# A minibinder for a Luteococcus hydrolase

The target is a hydrolase of the haloacid dehalogenase-like family from Luteococcus.

Target sequence: MTTPAPRAIIWDWNGTLLDDVDLCVASLATAMTEHGLEPLDREAYRARFGWPIRDFYSSVGFVTDEAFTAGANHYLEFFWAGVAAVPLQPHAREVLQEVAELGLRQVLISATRQDQLSRQLAPHDLGGHFEAMLGVMEALDPNKEHVVTRWLSRTGLAPGEVVMVGDTNHDEEIAARLGTAFVRFAHGAQAPTPGTDSPLLDDLRDLVPLLRDRLDQA

Starting binder sequence: MSEEEELRELARDSLEVFFELMPSMKGKSASEIVEKFVKDMPDEIKSIMAYFDGVDEEKIVKILKEILE

A model of the two together, with the target as the first chain:
Amino acid sequence: MTTPAPRAIIWDWNGTLLDDVDLCVASLATAMTEHGLEPLDREAYRARFGWPIRDFYSSVGFVTDEAFTAGANHYLEFFWAGVAAVPLQPHAREVLQEVAELGLRQVLISATRQDQLSRQLAPHDLGGHFEAMLGVMEALDPNKEHVVTRWLSRTGLAPGEVVMVGDTNHDEEIAARLGTAFVRFAHGAQAPTPGTDSPLLDDLRDLVPLLRDRLDQA
Amino acid sequence: MSEEEELRELARDSLEVFFELMPSMKGKSASEIVEKFVKDMPDEIKSIMAYFDGVDEEKIVKILKEILE
Repeated sequence: MTTPAPRAIIWDWNGTLLDDVDLCVASLATAMTEHGLEPLDREAYRARFGWPIRDFYSSVGFVTDEAFTAGANHYLEFFWAGVAAVPLQPHAREVLQEVAELGLRQVLISATRQDQLSRQLAPHDLGGHFEAMLGVMEALDPNKEHVVTRWLSRTGLAPGEVVMVGDTNHDEEIAARLGTAFVRFAHGAQAPTPGTDSPLLDDLRDLVPLLRDRLDQA
Repeated sequence: MSEEEELRELARDSLEVFFELMPSMKGKSASEIVEKFVKDMPDEIKSIMAYFDGVDEEKIVKILKEILE
């Protein structure tokens, strides 16, 4: 049976459109060093990163609630100081334009808190590509899955008409639970897990022919 | 928390972002702030409207003014 034609793309931000992995690694390394812990290099970070974020912090030595809070605050202080200078992933603007030319709707949905997402997006002026740019809100939409679910409900799109693009196992798990398609970007925060069925992109430009093939098969 | 309370919380967060980006607007009148917000923060307005059914720019403007006054 053919795959349903896509009608919309849900884009992740950190590690997918934003090329922030080196800053993430540096930010965690700073926090770990300040707490007497052995910092991770990029390869080790990507091998161990994952959701829930609390479990990741615990795995690298921030075990107690107090240690997690202190480590996360140090991480965020460093990260915020640098994030405005972080570039988009190679070809991100080109790909957003080409996806729009295919006639697909686009939304940005992130597990980042809405206020932090807004701060990170401001230097890049990407709003013309997206219907909305949505993060999490603790009371309203406390996690990315809630945000995606609400957006599907408000738009009336069937999950099978949607392709999520992200860089983590967490994104892939959300897509599986909701029944959306998923495409994984290989060079974000979490190293891809061998043996998954999701298409893997080394270059964001490879999304465009993948979407064309799916549109042609419908 | 009611949908109105959630909307106000998001609007408050959006104003914090606005003042970080435009610190010269601190201390201006509510009308000046909201006028500048609407002009320079269209993506925040789109995001607020996407969170809530039936919320338009006019409702957002009203909420922002109430928060600031």

All structures and binding effects described here are computational predictions, with no experimental measurements behind them.

## The loop after helix 3

The first candidate, D53W, is predicted to be severely damaging. In the starting design, the binder's Asp53 lies against the target's Arg154 and forms a salt bridge with it. With tryptophan there, the binder cannot be placed reliably on the target. The mutation removes a charge and adds a large ring, and either could be responsible.

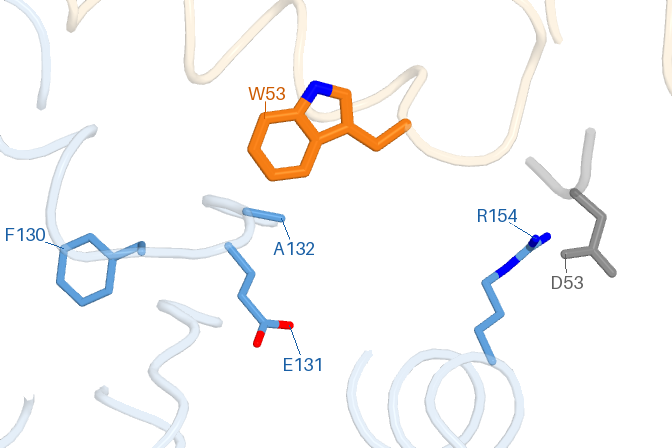
D53W laid onto the earlier design's pose near Phe130, Glu131, Ala132 and Arg154, with the old side chain gray, the new one orange and target residues blue. Only one of the repeated predictions is pictured each time, with dashes for its possible hydrogen bonds; some don't hold up in repeat predictions, and the text doesn't count them.

With D53G, predicted binding is essentially unchanged. Gly53 gives up the salt bridge and only grazes the target's Arg154. The charge therefore seems dispensable, which points to bulk as the likelier problem with tryptophan. The starting design remains the incumbent, the best design so far and the base for each new candidate.

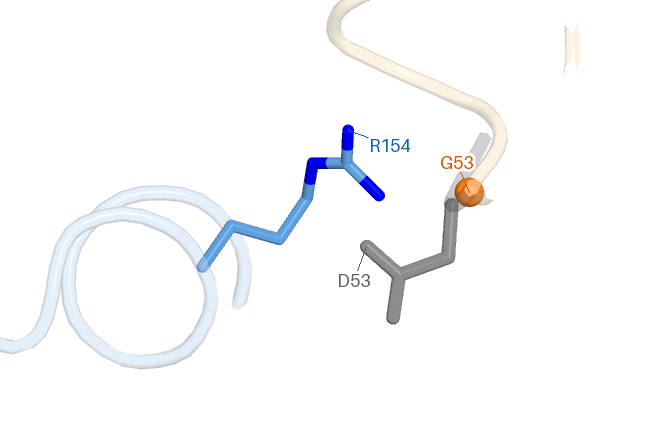
D53G beside the target's Arg154.

F52N comes out far behind in the prediction. The binder's Phe52 rests on the target's Leu140, and the asparagine version yields no dependable binding arrangement. A small polar amide is probably a poor substitute for an aromatic ring against leucine, and Phe52 stays.

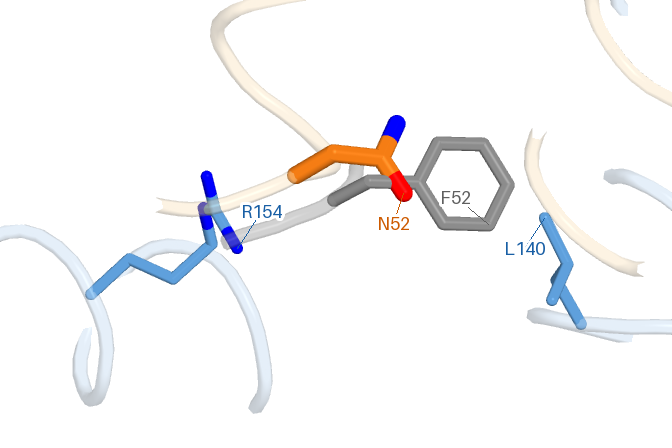
F52N with the target's Leu140 and Arg154.

## Helix 1 and the target's Arg119

E20D is predicted to be advantageous and becomes the incumbent. In helix 1 of the binder, Glu20 both leans on the target's Arg119 and forms a salt bridge with it. Asp20, shorter by a methylene, keeps the salt bridge without the packing, while the binder's Asp53 stops packing against Arg154. A shorter side chain may hold the charge pair at less cost in flexibility, but the contacts alone do not explain the gain.

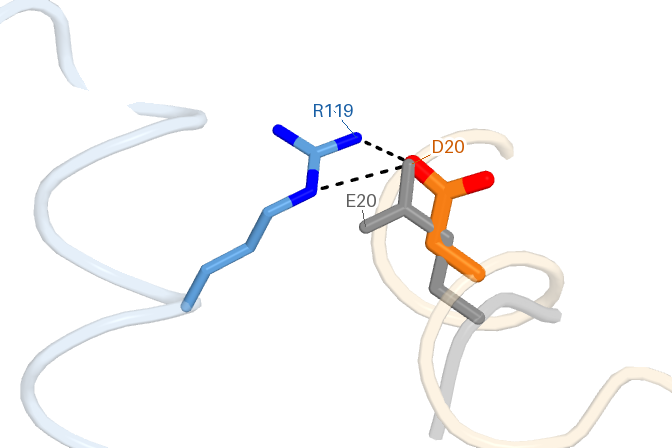
E20D next to the target's Arg119.

## Helix 3 along the target's strand

S47N ranks higher and is carried forward alongside E20D. The binder's Ser47 hydrogen-bonds to the backbone of Met133, in a strand of the target. Asn47 keeps this bond and also fits against Met133 and Leu134. Nearby, the backbone of the binder's Met49 gains a hydrogen bond to the target's Arg154. The larger amide appears to fill the space better while still satisfying the strand's polar backbone.

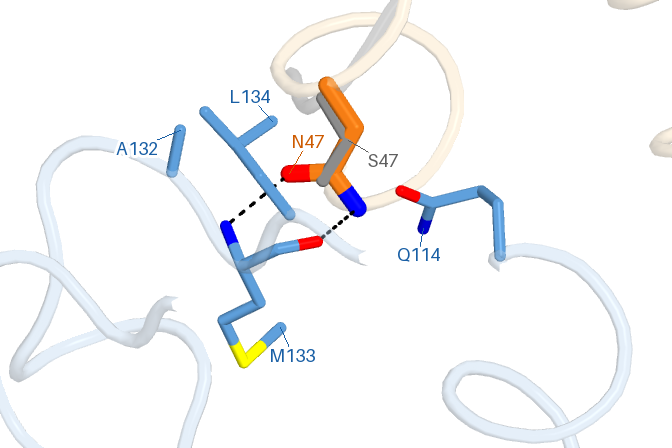
S47N among the target's Gln114, Ala132, Met133 and Leu134.

Predicted binding is sharply reduced by M49W. The binder's Met49 meets the target's Arg154 through its backbone, an interaction that tryptophan could in principle make too, yet the candidate has no trustworthy placement on the target. The contacts offer no direct reason. The large ring may disturb the binder's own structure around the end of helix 3.

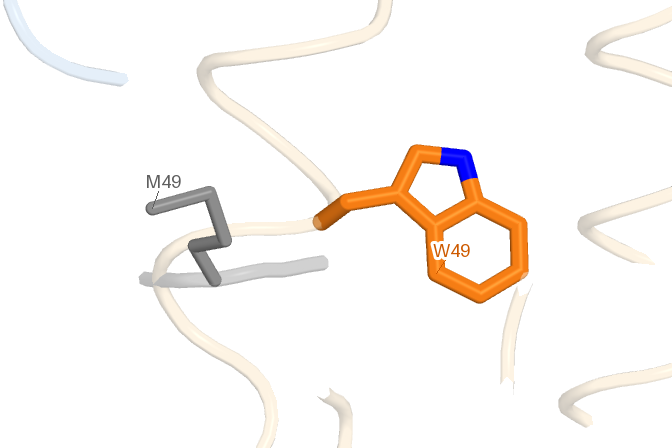
M49W, with no target residue close enough to be drawn.

N47T is predicted to diminish binding greatly. Thr47 still hydrogen-bonds to the target's Met133 backbone, but it loses the snug fit of Asn47 against Met133 and Leu134, and the binder's Lys46 comes away from the target's Glu131. The hydrogen bond is evidently not enough. Threonine branches at its beta carbon, close to the helix backbone, and that shape may suit the site less well than either serine or asparagine.

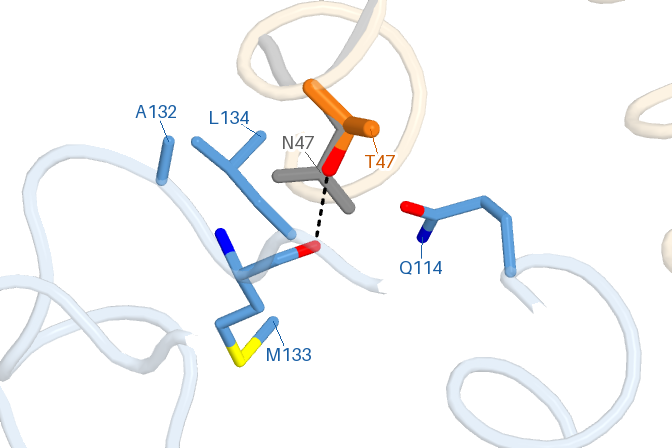
N47T with the target's Gln114, Ala132, Met133 and Leu134.

The E44Y candidate ranks far lower. The binder's Glu44 hydrogen-bonds to Ser118 in a target helix, and with tyrosine no convincing complex emerges. Tyrosine can form hydrogen bonds too, but its rigid ring probably cannot fit where the flexible glutamate does. The incumbent is still E20D+S47N.

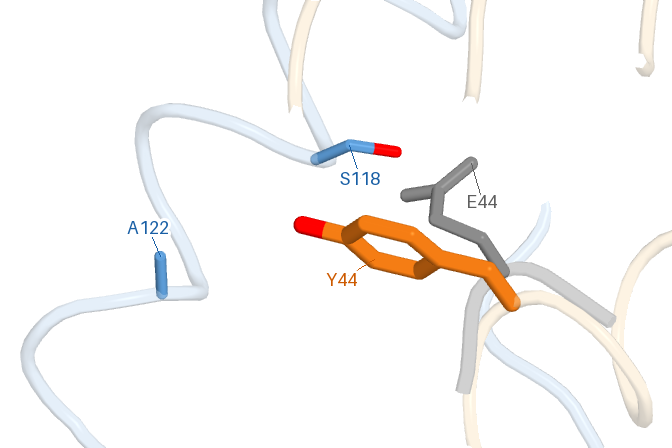
E44Y near the target's Ser118 and Ala122.

## Helices 1 and 3 around the target's Arg154 and Met133

E9K comes out ahead in the prediction, making E20D+S47N+E9K the incumbent. Neither Glu9 nor Lys9, in helix 1 of the binder, touches the target consistently. The changes appear elsewhere: the binder's Glu3 gains a salt bridge to the target's Arg154, and the backbone hydrogen bonding to that arginine shifts from Met49 and Ala50 to Tyr51. The benefit is presumably indirect, perhaps because lysine eases the crowding of negative charge in a very acidic helix.

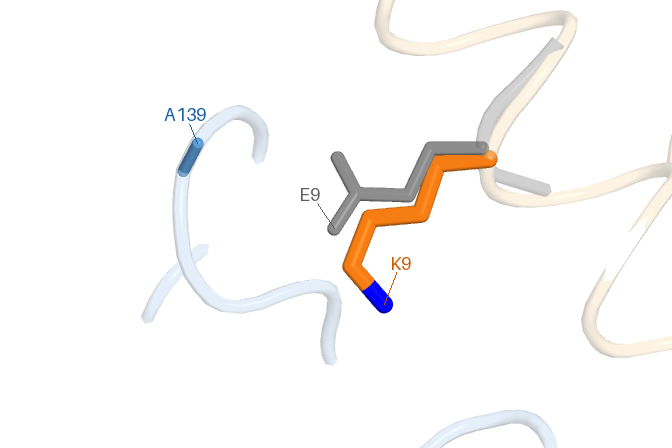
E9K and the target's Ala139.

D43Q is predicted to be highly damaging. The binder's Asp43 sits against the target's Met133, and Gln43 keeps that contact while also reaching Gly127. However, the binder's Lys46 loses its hydrogen bonds to the backbones of the target's Gly127 and Phe130. The Glu3 salt bridge to Arg154 also goes, although the Ala50 backbone regains its bond there. Aspartate lies about a helical turn from Lys46 and may help to position it, which the longer, neutral glutamine might not do.

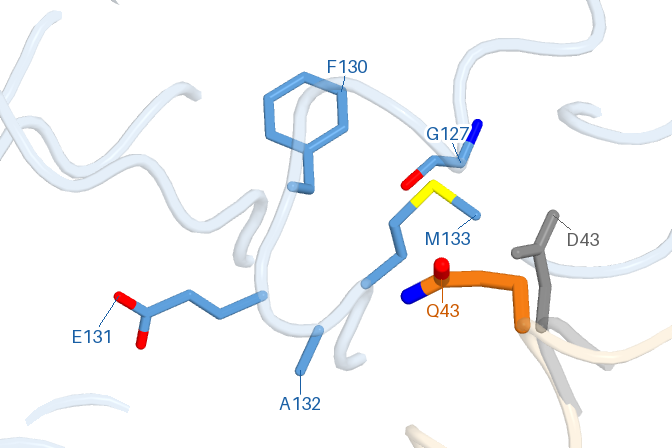
D43Q with the target's Gly127, Phe130, Glu131, Ala132 and Met133.

For A50V, predicted binding is heavily reduced. The binder's Ala50 only brushes the target's Ala132, Leu134 and Arg154, and the valine candidate finds no reliable position. Light contact need not mean spare room. Helix 3 probably passes too close to the strand to admit a branched side chain, and valine also favors helices less than alanine does.

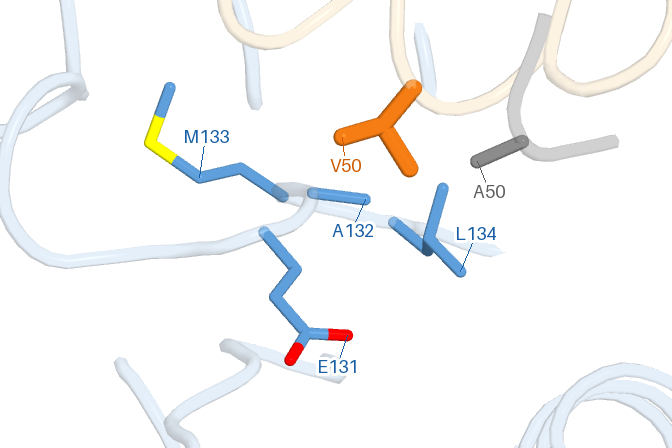
A50V laid onto the earlier design's pose, near the target's Glu131, Ala132, Met133 and Leu134.

E3D is predicted to be tolerated, with no clear gain, so Glu3 stays. The binder's Glu3 forms a salt bridge with the target's Arg154, whereas the shorter Asp3 merely skims Leu140. Backbone hydrogen bonding to Arg154 moves from Tyr51 back to Met49 and Ala50. This arginine seems able to switch partners at little cost, which also weakens the Glu3 salt bridge as an explanation for the effect of E9K.

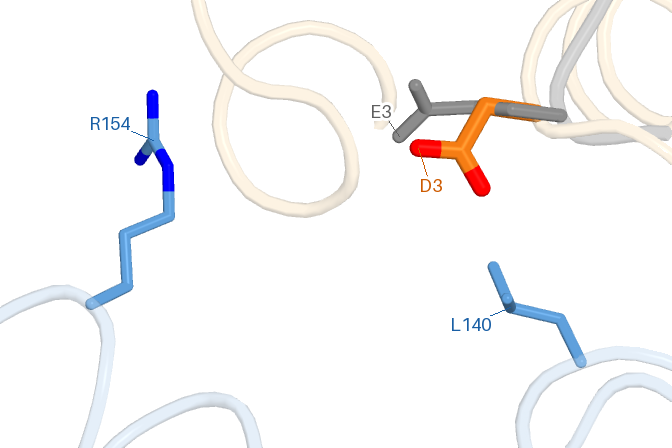
E3D with the target's Leu140 and Arg154.

## Helix 3 against the target's backbone

N47D falls far behind the incumbent in the prediction. The binder's Asn47 lies against the target's Met133 and hydrogen-bonds to its backbone, while the aspartate version cannot be positioned with any confidence. The two side chains are almost the same shape, so chemistry is the likely cause. Aspartate lacks the amide's hydrogen-bond donor and would bring a negative charge up to the strand's carbonyls.

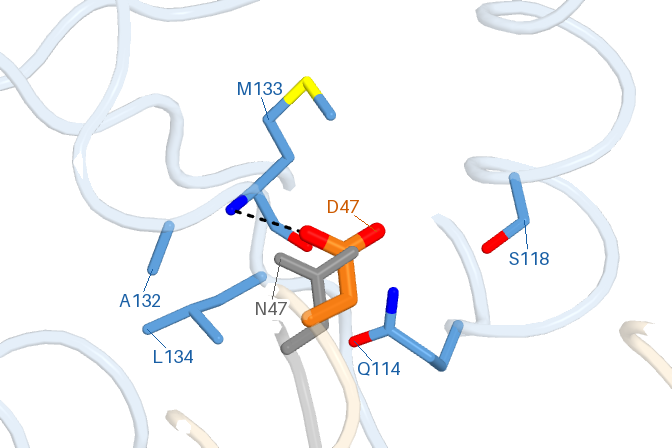
N47D among the target's Gln114, Ser118, Ala132, Met133 and Leu134.

N47T, now tested with E9K present, again ranks much lower. Thr47 keeps the hydrogen bond to the target's Met133 backbone, but its side chain rests on Gln114 in place of Met133. The binder's Glu3 loses its salt bridge to Arg154, and the Ala50 backbone gains a bond to that residue. In both backgrounds threonine gives up the close fit to Met133, which supports a mismatch of shape.

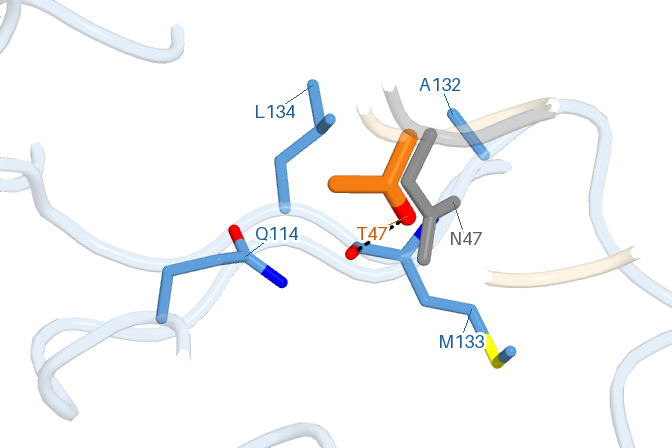
N47T in the E9K background, with the target's Gln114, Ala132, Met133 and Leu134.

N47V is predicted to diminish binding severely. Where Asn47 supplies both a hydrogen bond and a close fit to the target's Met133, valine gives no credible complex. It is branched like threonine and has no polar group to offer the backbone. Taken together, the variants suggest that position 47 needs a neutral hydrogen-bond donor without a beta branch.

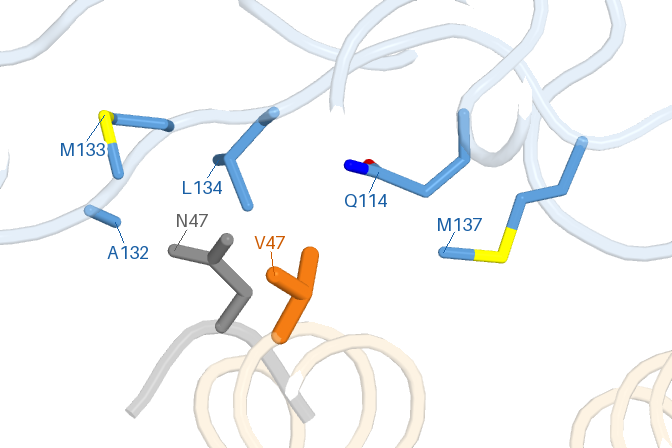
N47V near the target's Gln114, Ala132, Met133, Leu134 and Met137.

Predicted binding drops steeply with K46Y. The binder's Lys46 hydrogen-bonds to the backbones of the target's Gly127 and Phe130 and runs alongside Glu131. Tyr46 retains only a faint contact with Glu131. A flexible chain ending in an ammonium group is well suited to reaching a cluster of backbone carbonyls, and a stiff phenol apparently cannot take over that job.

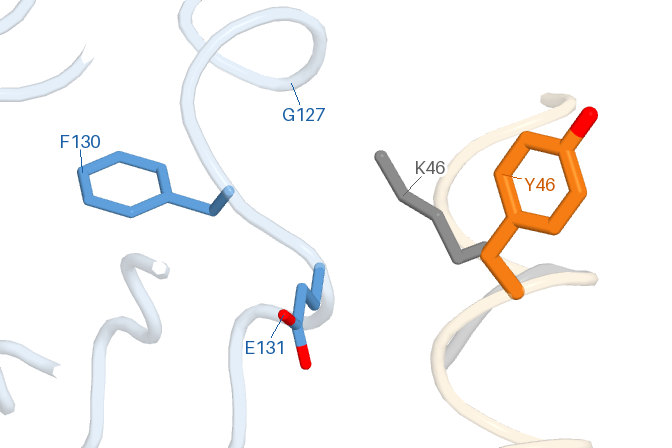
K46Y with the target's Gly127, Phe130 and Glu131.

## The margins of the interface

E16G is predicted to boost binding and joins the incumbent. In helix 1 of the binder, Glu16 and Gly16 alike make only marginal contact with the target's Arg119. Elsewhere, the binder's Glu6 settles against Met137, the Ala50 backbone regains its bond to Arg154, and Glu3 loses its salt bridge to that arginine.

In the starting design Glu16 lay near the target's Asp115, so relief of charge repulsion is a tempting explanation. However, that proximity is already absent before this mutation, and afterwards the binder's Asp13 sits near Asp115 instead. A small repositioning of helix 1 is plausible, but the contacts do not settle the cause.

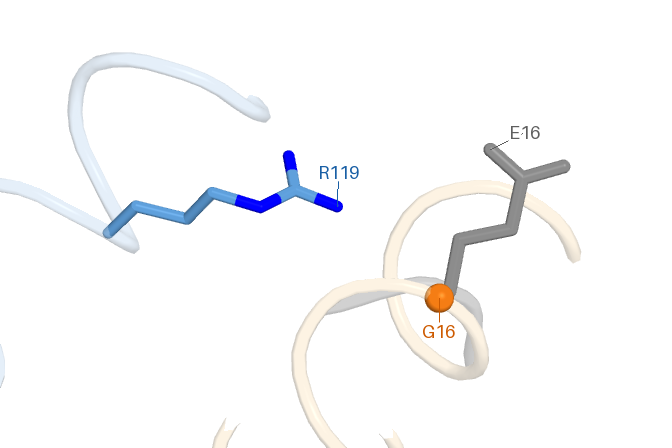
E16G beside the target's Arg119.

M49D comes out far behind in the prediction and is not kept. The binder's Met49 again bonds to the target's Arg154 through its backbone, and the aspartate candidate has no dependable placement. The interface contacts explain this no better than they explain M49W. Since a large aromatic and a small acid are both predicted to be damaging, methionine may be needed to support the binder's own fold.

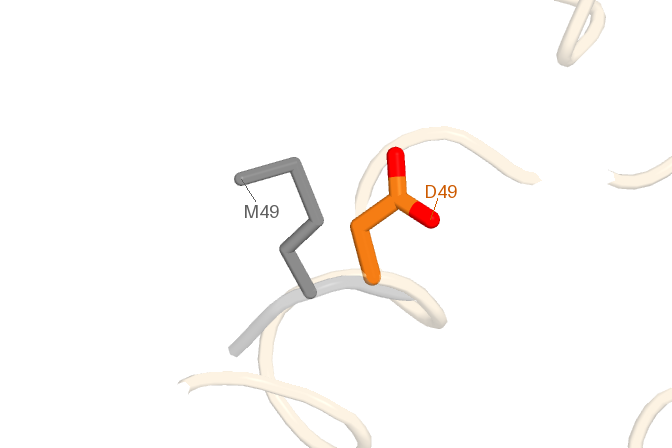
M49D, with no target residue near enough to appear.

## The complex as a whole

The best design is E9K+E16G+E20D+S47N. It ranks far higher than the starting design, and its interface is predicted with confidence.

Final binder sequence: MSEEEELRKLARDSLGVFFDLMPSMKGKSASEIVEKFVKDMPDEIKNIMAYFDGVDEEKIVKILKEILE

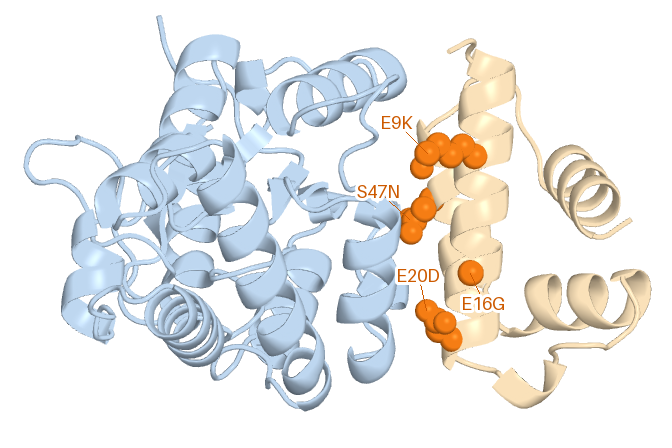
The whole final complex, with the target pale blue, the binder pale orange and the side chains that differ from the start shown as orange spheres.

## What the target wants from a binder

The predictions favor a binder whose helix 3 fits closely against the target's Met133 strand and the loop before it. Asparagine is the best residue tried at binder position 47, where it both bonds to and lies against Met133. Lys46 reaches the backbones of Gly127 and Phe130, Asp43 rests on Met133, and Glu44 bonds to Ser118. Position 50 does better with alanine than valine, position 49 with methionine than either replacement, and position 52 with phenylalanine against the target's Leu140.

Other modelled contacts are untested by mutation. The binder's Tyr51 nestles among Gln114, Leu134, Met137 and Asp141 and hydrogen-bonds to the Gly135 backbone. Along helix 1, Glu6 meets Met137 and Leu140, Leu10 meets Gln114 and Met137, Val17 covers Asp115, Ser118 and Arg119, and Leu21 touches Ala122.

Acidic binder residues pair with the target's arginines in the final model: Asp20 with Arg119, Glu3 with Arg150 and Asp53 with Arg154. The predictions prefer aspartate to glutamate at position 20, while position 3 accepts either and position 53 tolerates glycine. They also favor Lys9 and Gly16 over the original glutamates, apparently for indirect reasons.

The predictions argue against large aromatics at binder positions 44, 46, 49 and 53, beta-branched residues at 47 and 50, aspartate at 47 or 49, glutamine at 43 and asparagine at 52.